Designing a nanobody against a putative Fis-like DNA-binding protein

A leucine on a helix marks this site on the target, a putative Fis-like DNA-binding protein from Gammaproteobacteria. Its oily side chain lies between an aspartate and a glutamate, so a binder meets both hydrophobic surface and negative charge.

Target sequence: MDVPSFEQEQSGEPASSGNLASGCVLAESVRNALDQYFETLDGQSSHDLYALVMNEVERPLLACVLERCNGNQSRAAALLGLNRATLRKKLRAHGLISENGHGNGNGAQR

Starting nanobody: QVQLVETGGGLVQPGGSLRLSCTASGFTVGNYNMTWYRQAPGKQRELVAVIPANSDRTNYTDSVRGRFTISRDNTKNMVYLQMNSLKPEDTAVYYCNVLFRNSWGQGTQVTVSS

Modelled complex:
Amino acid sequence: MDVPSFEQEQSGEPASSGNLASGCVLAESVRNALDQYFETLDGQSSHDLYALVMNEVERPLLACVLERCNGNQSRAAALLGLNRATLRKKLRAHGLISENGHGNGNGAQR
Amino acid sequence: QVQLVETGGGLVQPGGSLRLSCTASGFTVGNYNMTWYRQAPGKQRELVAVIPANSDRTNYTDSVRGRFTISRDNTKNMVYLQMNSLKPEDTAVYYCNVLFRNSWGQGTQVTVSS
Repeated sequence: MDVPSFEQEQSGEPASSGNLASGCVLAESVRNALDQYFETLDGQSSHDLYALVMNEVERPLLACVLERCNGNQSRAAALLGLNRATLRKKLRAHGLISENGHGNGNGAQR
Repeated sequence: QVQLVETGGGLVQPGGSLRLSCTASGFTVGNYNMTWYRQAPGKQRELVAVIPANSDRTNYTDSVRGRFTISRDNTKNMVYLQMNSLKPEDTAVYYCNVLFRNSWGQGTQVTVSS
């Protein structure tokens, strides 16, 4: 389990014509999710959209990196460029750490 | 295996109330942005309400604001939609889901008719 390999895979590519999101997997995924979301609003108002979107992007980012690090939070924090306390708080907020005792609202409260 | 089961629908007169329930398994509802949608016959699925992860700052579409309340019970792993002052325009199949997730349960039918 000891050493996830982190290799830099990126090769330089010319930007495609029209917009930079074309051919960019992450950008297209965000765009497609938001297009569907706005269709379901049918012109009605929405708020807190930034937080809603970032929460859904952040969860798989953290989960994937933590899995790659075999659950080692220190290594995951280093790979992500976050301090360990920040990462731990985010992992708890997303339910990615098996322990439920964070803050006063742990699972034992019933 | 993620599963969401909607219940509580029925036939109600205009001005009446219903409470919908969503039972979740395979994940903890408190850690996700949970939503209610509805779909009337021949229309696109429409967002109704959102309760964000780890927050009580709920959101509603304009058509239901002040009449509907989304809530969550983390001890039962359930999400609710309290619907008051129901109108014929609220007639639809109602679905709960995780925001941005594109996999749907059977939903629960709400019919508002005199």

All structures and binding outcomes here are computer predictions, not measurements. Each variant is compared with the template, the best design so far. Numbering runs sequentially along each chain, and residues belong to the binder unless marked as the target's, like that leucine, target L52.

The first variant combines N31D in CDR1 with P52A and T58R in CDR2. N31 touches target R59 and H94, P52 rests on target L52, and T58 grazes target H47. The predicted effect on binding is very unfavorable. No reliable binding pose emerges, so the contacts cannot tell us why.

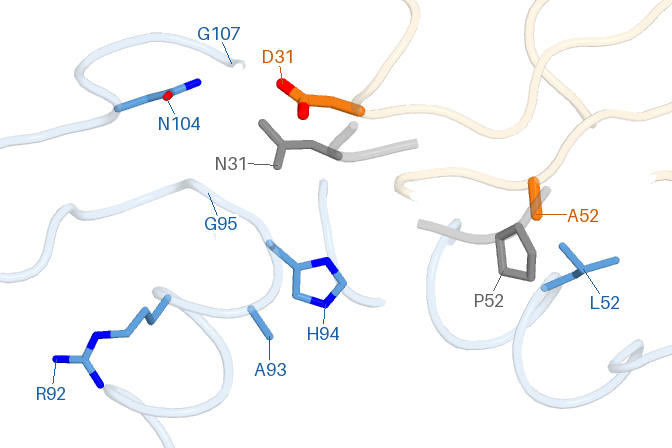
N31D and P52A near target L52 and H94, with old side chains gray, new ones orange and target residues blue. These views use one predicted model apiece and draw its polar contacts as dashes; the discussion ignores those that don't recur across predictions.

N33T, V50A and N54S come next. N33 hydrogen-bonds to target E56 and the target L52 backbone, V50 leans on that leucine, and N54 bonds to the target A93 backbone. Together they likely make a much looser binder. Its placement is uncertain, perhaps because shorter side chains cannot reach those partners.

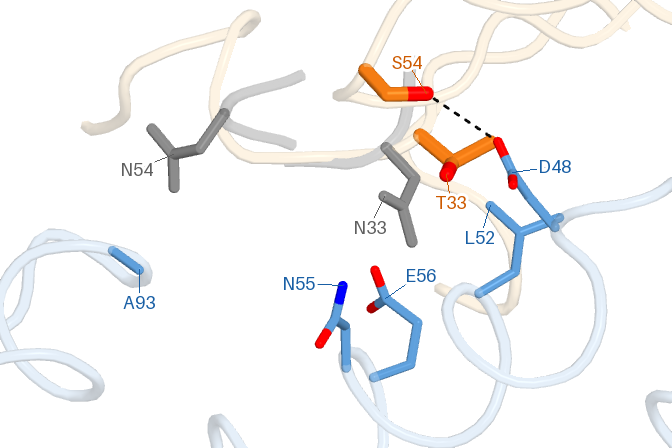
N33T and N54S near target L52, E56 and A93.

R57K alters CDR2's salt bridge to target D48, while F100W enlarges a CDR3 ring lying against target A33, Y37, V53 and E56. Predicted recognition of the target is far poorer, with no dependable pose. Both mutations look conservative, and this pair cannot show which matters.

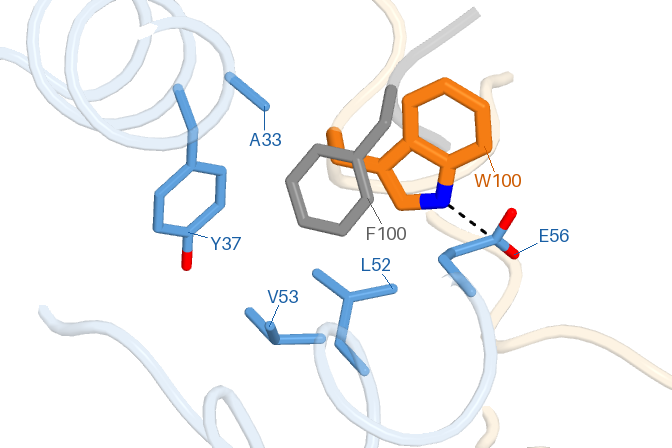
F100W among target A33, Y37, V53 and E56.

N31F, N33R and R57Y replace residues touching target H94, E56 and D48, respectively. Against the template, modelled binding is far weaker. The complex is unresolved; crowding at position 33 or loss of the salt bridge could be responsible.

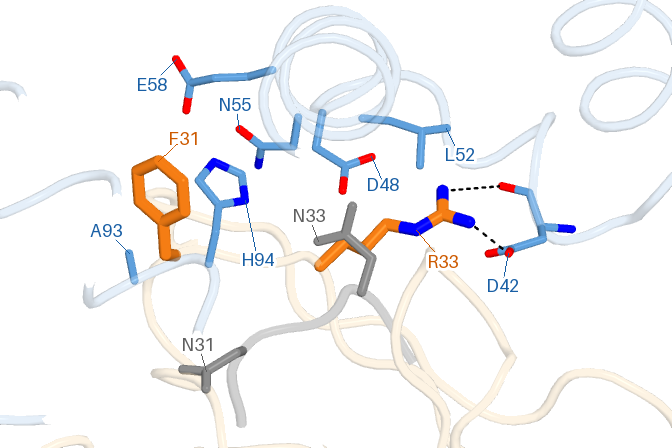
N33R and N31F near target L52, N55 and H94.

N31Y puts a phenol ring where asparagine meets target H94, and A53G removes a CDR2 methyl group at a position skimming target N55. The pair renders the binder more potent in predicted binding and becomes the template. Y31 keeps the backbone hydrogen bond to target R59 and spreads across target A93, H94 and G95, while framework Q44 gains a bond to the target E39 backbone. Broader packing plausibly helps, though glycine's flexibility may contribute.

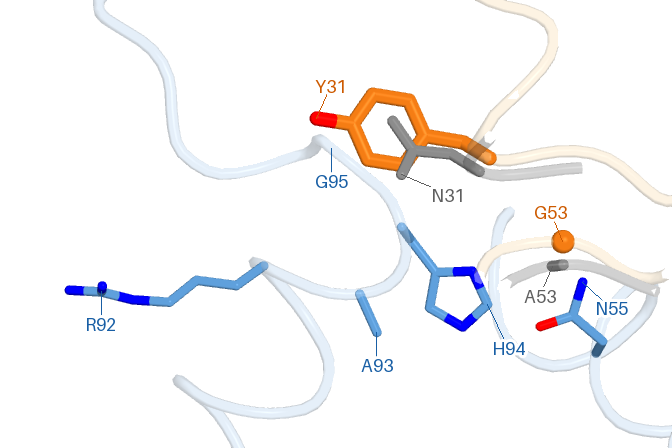
N31Y and A53G near target N55, A93, H94 and G95.

Y31F removes that ring's hydroxyl, F100Y adds one to the ring against target Y37 and V53, and V98T changes a CDR3 residue brushing target E56. The result is presumably far inferior to the template. No pose is trustworthy, though burying an unpaired hydroxyl is one possible cost.

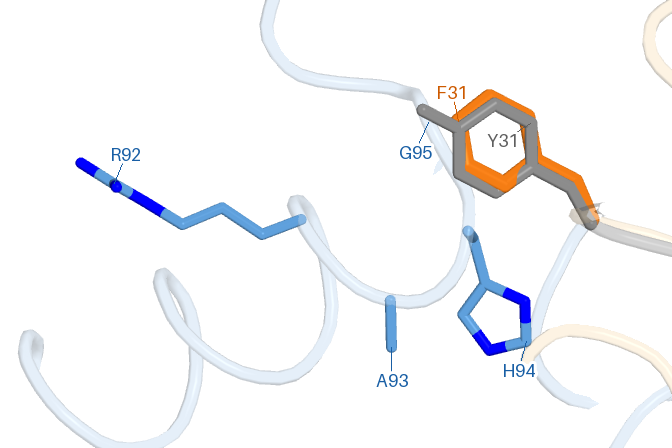
Y31F laid onto the earlier pose, near target A93, H94 and G95.

R57K and F100W now return on the Y31 template, again changing the contacts with target D48 and the patch around target Y37. The computed effect is strongly unfavorable, without a settled pose. The newer template apparently cannot compensate for this pair.

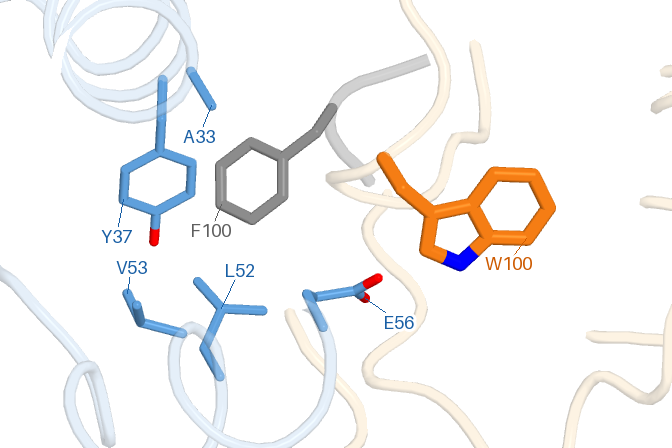
F100W beside target Y37, L52 and V53.

R57L, T58I and F100I put branched hydrophobic side chains at positions facing target D48, H47 and Y37, respectively. They likely loosen binding greatly. No clear complex forms, but leucine cannot make a salt bridge and isoleucine lacks a broad aromatic face, so either loss might matter.

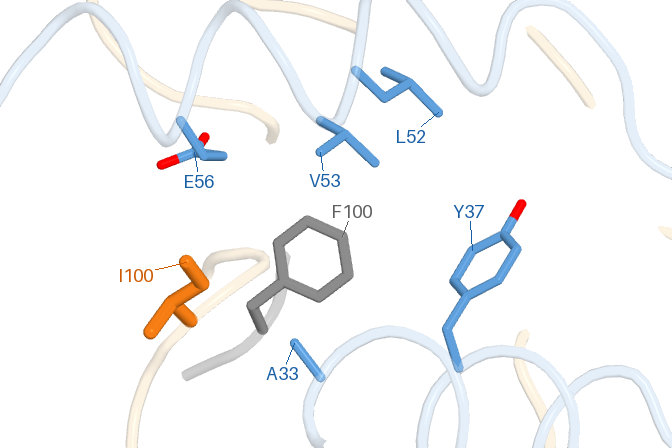
F100I laid onto the earlier pose, near target A33, Y37 and V53.

Y31N restores asparagine beside target H94, N33D changes a hydrogen-bond partner of target E56, and F100L removes the ring against target Y37. Modelled recognition is much poorer, and the binder has no convincing placement. Repulsion between D33 and target E56 is one candidate cause.

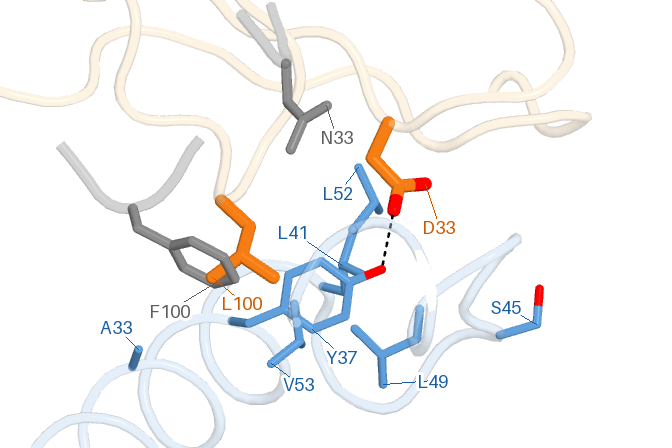
F100L and N33D near target Y37, L52 and V53.

Another variant joins Y31N, by target H94, with N54D, where asparagine bonds to the target A93 backbone, and N102H, at a glancing CDR3 contact with target Q36. Predicted binding is far weaker than the template's, with no firm pose. Possibly it matters that aspartate's side chain cannot donate a hydrogen bond to a backbone carbonyl.

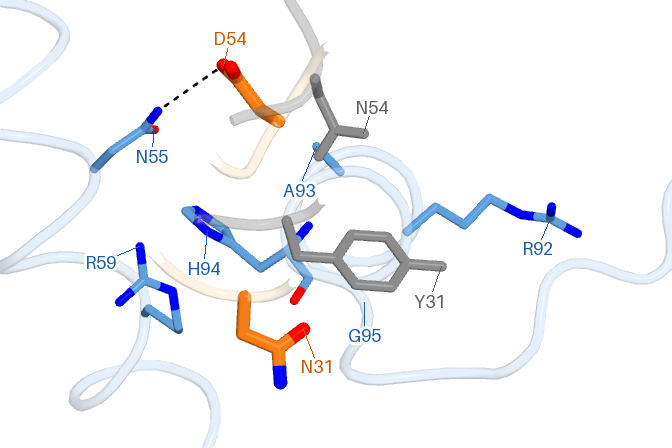
Y31N and N54D near target N55, A93 and H94.

Y31V, P52L and G53I alter the ring over target H94, the proline on target L52 and the glycine near target N55. They render the binder neither more nor less potent in predicted binding, so the template stays. V31 loses target A93 and G95, and V50 leaves target L52. However, the new leucine adds target D48, N59 bonds to that aspartate, and I53 meets target N55. Gains and losses may cancel.

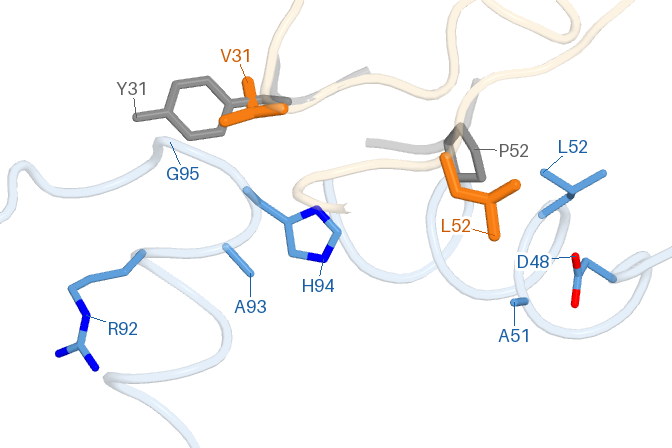
Y31V and P52L near target D48, L52 and H94.

P52I replaces the proline on target L52, and R57S shortens the partner of target D48. In binding, this variant is presumably inferior to the template. I52 still touches target L52 and N59 gains a bond to target D48, but S57 makes no lasting contact and V50 loses its packing. The missing salt bridge is a likely cost.

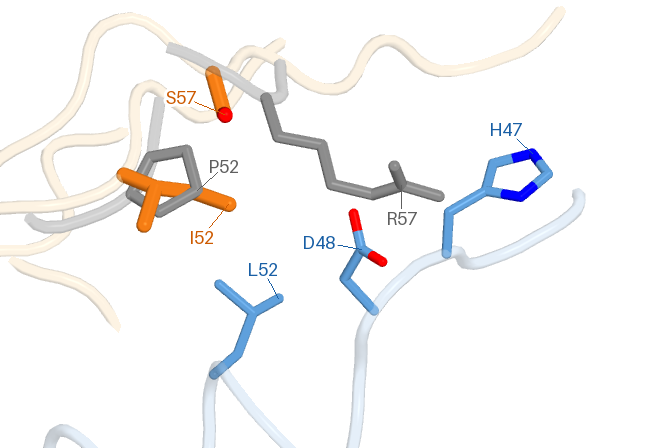
P52I and R57S near target H47, D48 and L52.

Y32H changes the CDR1 ring against target R59, while N33D and N54D make acids of the amides bonded to target E56 and A93. The expected effect is highly unfavorable. No credible pose results, perhaps because the added negative charge faces an already acidic helix.

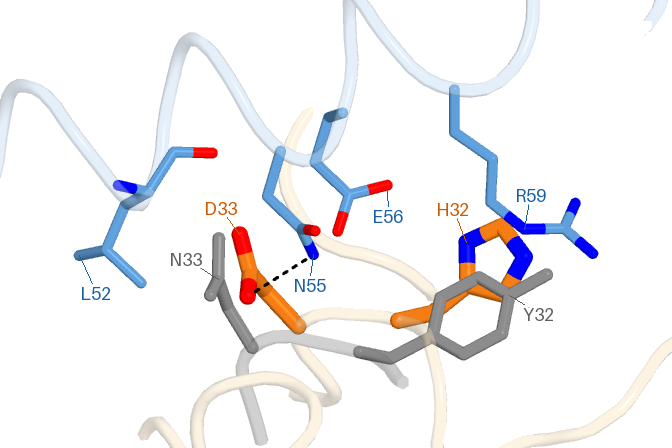
N33D and Y32H near target L52, E56 and R59.

P52I and F100W revisit the contacts with target L52 and the patch around target Y37, alongside S55T at a CDR2 position with no stable contact. They likely make a tighter binder, and all three enter the template. I52 spans target D48, A51 and L52. W100 keeps phenylalanine's partners, adds target L52 and hydrogen-bonds to the target A33 backbone, as an indole can and a phenyl cannot. T55 stays free, N59 bonds to target D48, and the backbone bonds involving N33 with target E56 and Q44 with target E39 disappear. Fuller packing probably helps, though no mutation is isolated. Tryptophan's earlier failures may reflect R57K, or a need for these new companions.

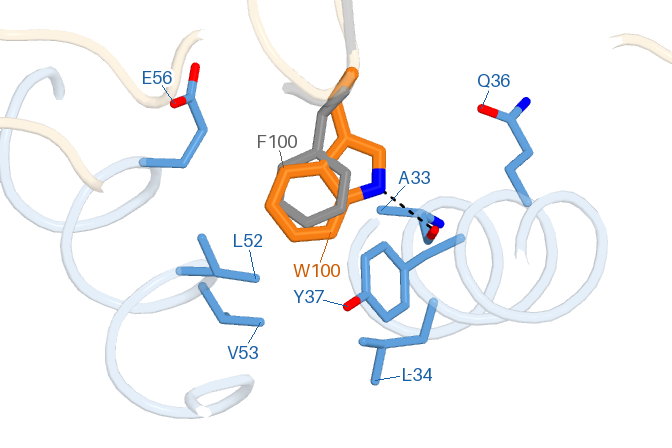
F100W among target A33, Y37, L52 and V53.

T28L changes a CDR1 residue without a steady partner, I52R puts charge at the contact with target D48, A51 and L52, and L99S shrinks a CDR3 residue on target Y37 and L52. Predicted recognition is far poorer, with no reliable pose. Losing hydrophobic cover over the leucine could explain it.

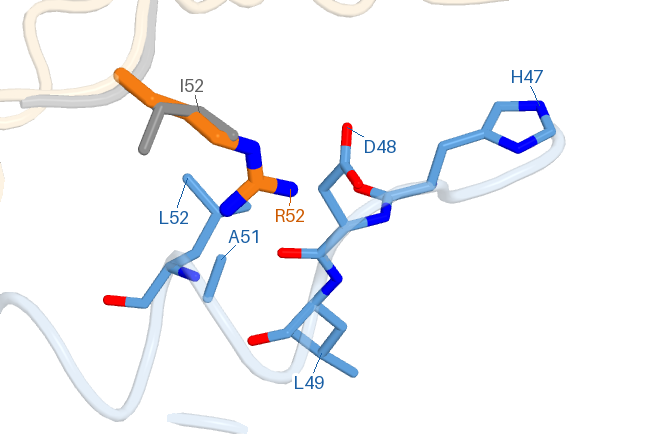
I52R laid onto the earlier pose, near target D48, A51 and L52.

Y31V and Y32G remove the CDR1 rings lying on target A93 through G95 and on target R59. Computed binding is weaker than the template's. V31 retains only target H94, losing backbone bonds to target N55 and R59, and G32 hardly reaches target N55. New packing of N33 against target E56 seems insufficient compensation.

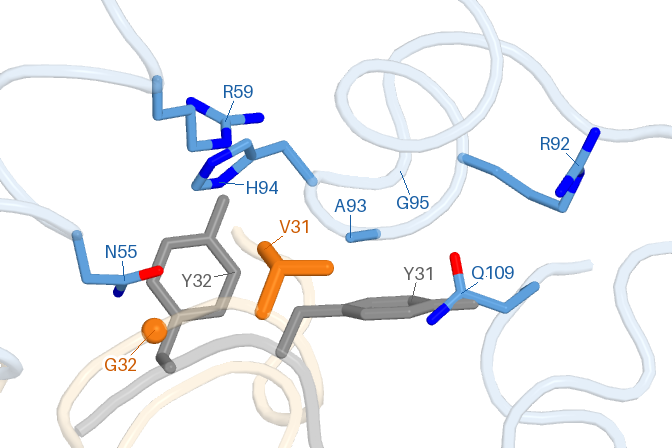
Y31V and Y32G near target N55, R59 and H94.

Y32K replaces the ring on target R59, and N59K replaces a CDR2 amide that touches target H47 and bonds to target D48. They render the binder much less potent in modelled binding. The pose is undetermined, although K32 might repel the target's arginine.

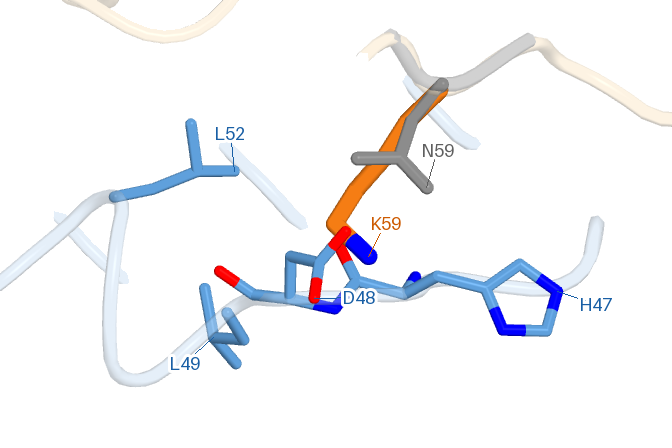
N59K laid onto the earlier pose, near target H47 and D48.

Y31L, N33L and W100M change the ring on target H94 and the residues bonded to the backbone at target L52 and A33. The binder is presumably far inferior to the template, and it finds no definite position. Hydrophobicity alone may be a poor substitute for ring shape and hydrogen bonding.

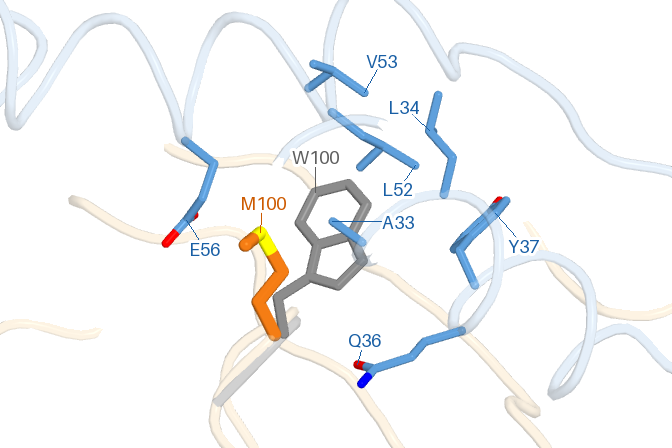
W100M laid onto the earlier pose, near target A33, Y37 and L52.

Y31T trims the side chain covering target A93 through G95, and N59D acidifies a partner of target D48. The predicted effect is very unfavorable. With no dependable pose, repulsion between the aspartates and lost ring packing remain only plausible causes.

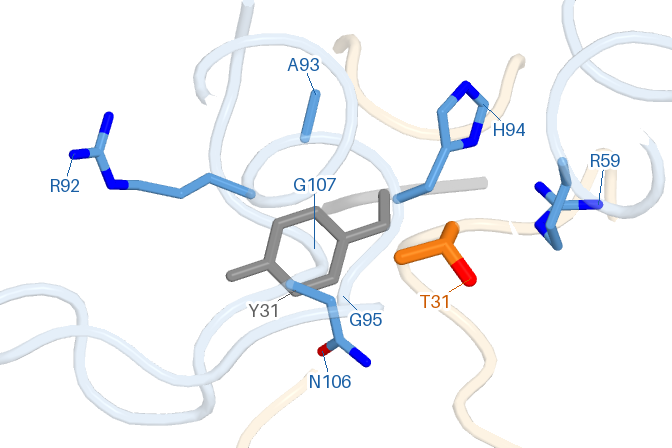
Y31T near target R59, A93 and H94.

The best design carries N31Y, P52I, A53G, S55T and F100W. Its predicted binding is far better than the starting nanobody's, and its modelled interface is moderately confident.

Final nanobody: QVQLVETGGGLVQPGGSLRLSCTASGFTVGYYNMTWYRQAPGKQRELVAVIIGNTDRTNYTDSVRGRFTISRDNTKNMVYLQMNSLKPEDTAVYYCNVLWRNSWGQGTQVTVSS

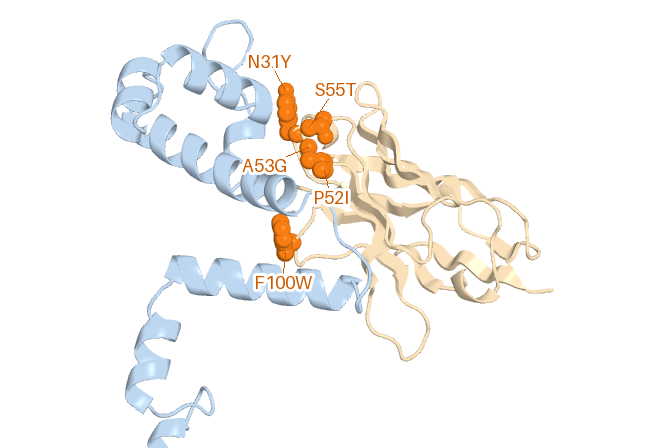
The final complex, with the target pale blue, the binder pale orange and side chains that differ from the start as orange spheres.

The predictions favor hydrophobic cover around target L52 and Y37, supplied by V50, I52, L99 and W100, whose indole also bonds to the target backbone. They favor aromatic rings at 31 and 32, against target H94 and R59, although valine at 31 is tolerated alongside larger residues at 52 and 53. Around this core they favor arginine at 57 for target D48 and neutral amides at 33, 54 and 59. Framework Y37 and L47 meet target T40, and residues 61 to 63 meet the loop at target Q44, but these positions are untested.

The predictions argue against acids at 33, 54 or 59, replacing R57, aliphatic residues at 100, and charged or small polar side chains at 52 and 99. Because every variant combines mutations, each preference is an inference from those combinations.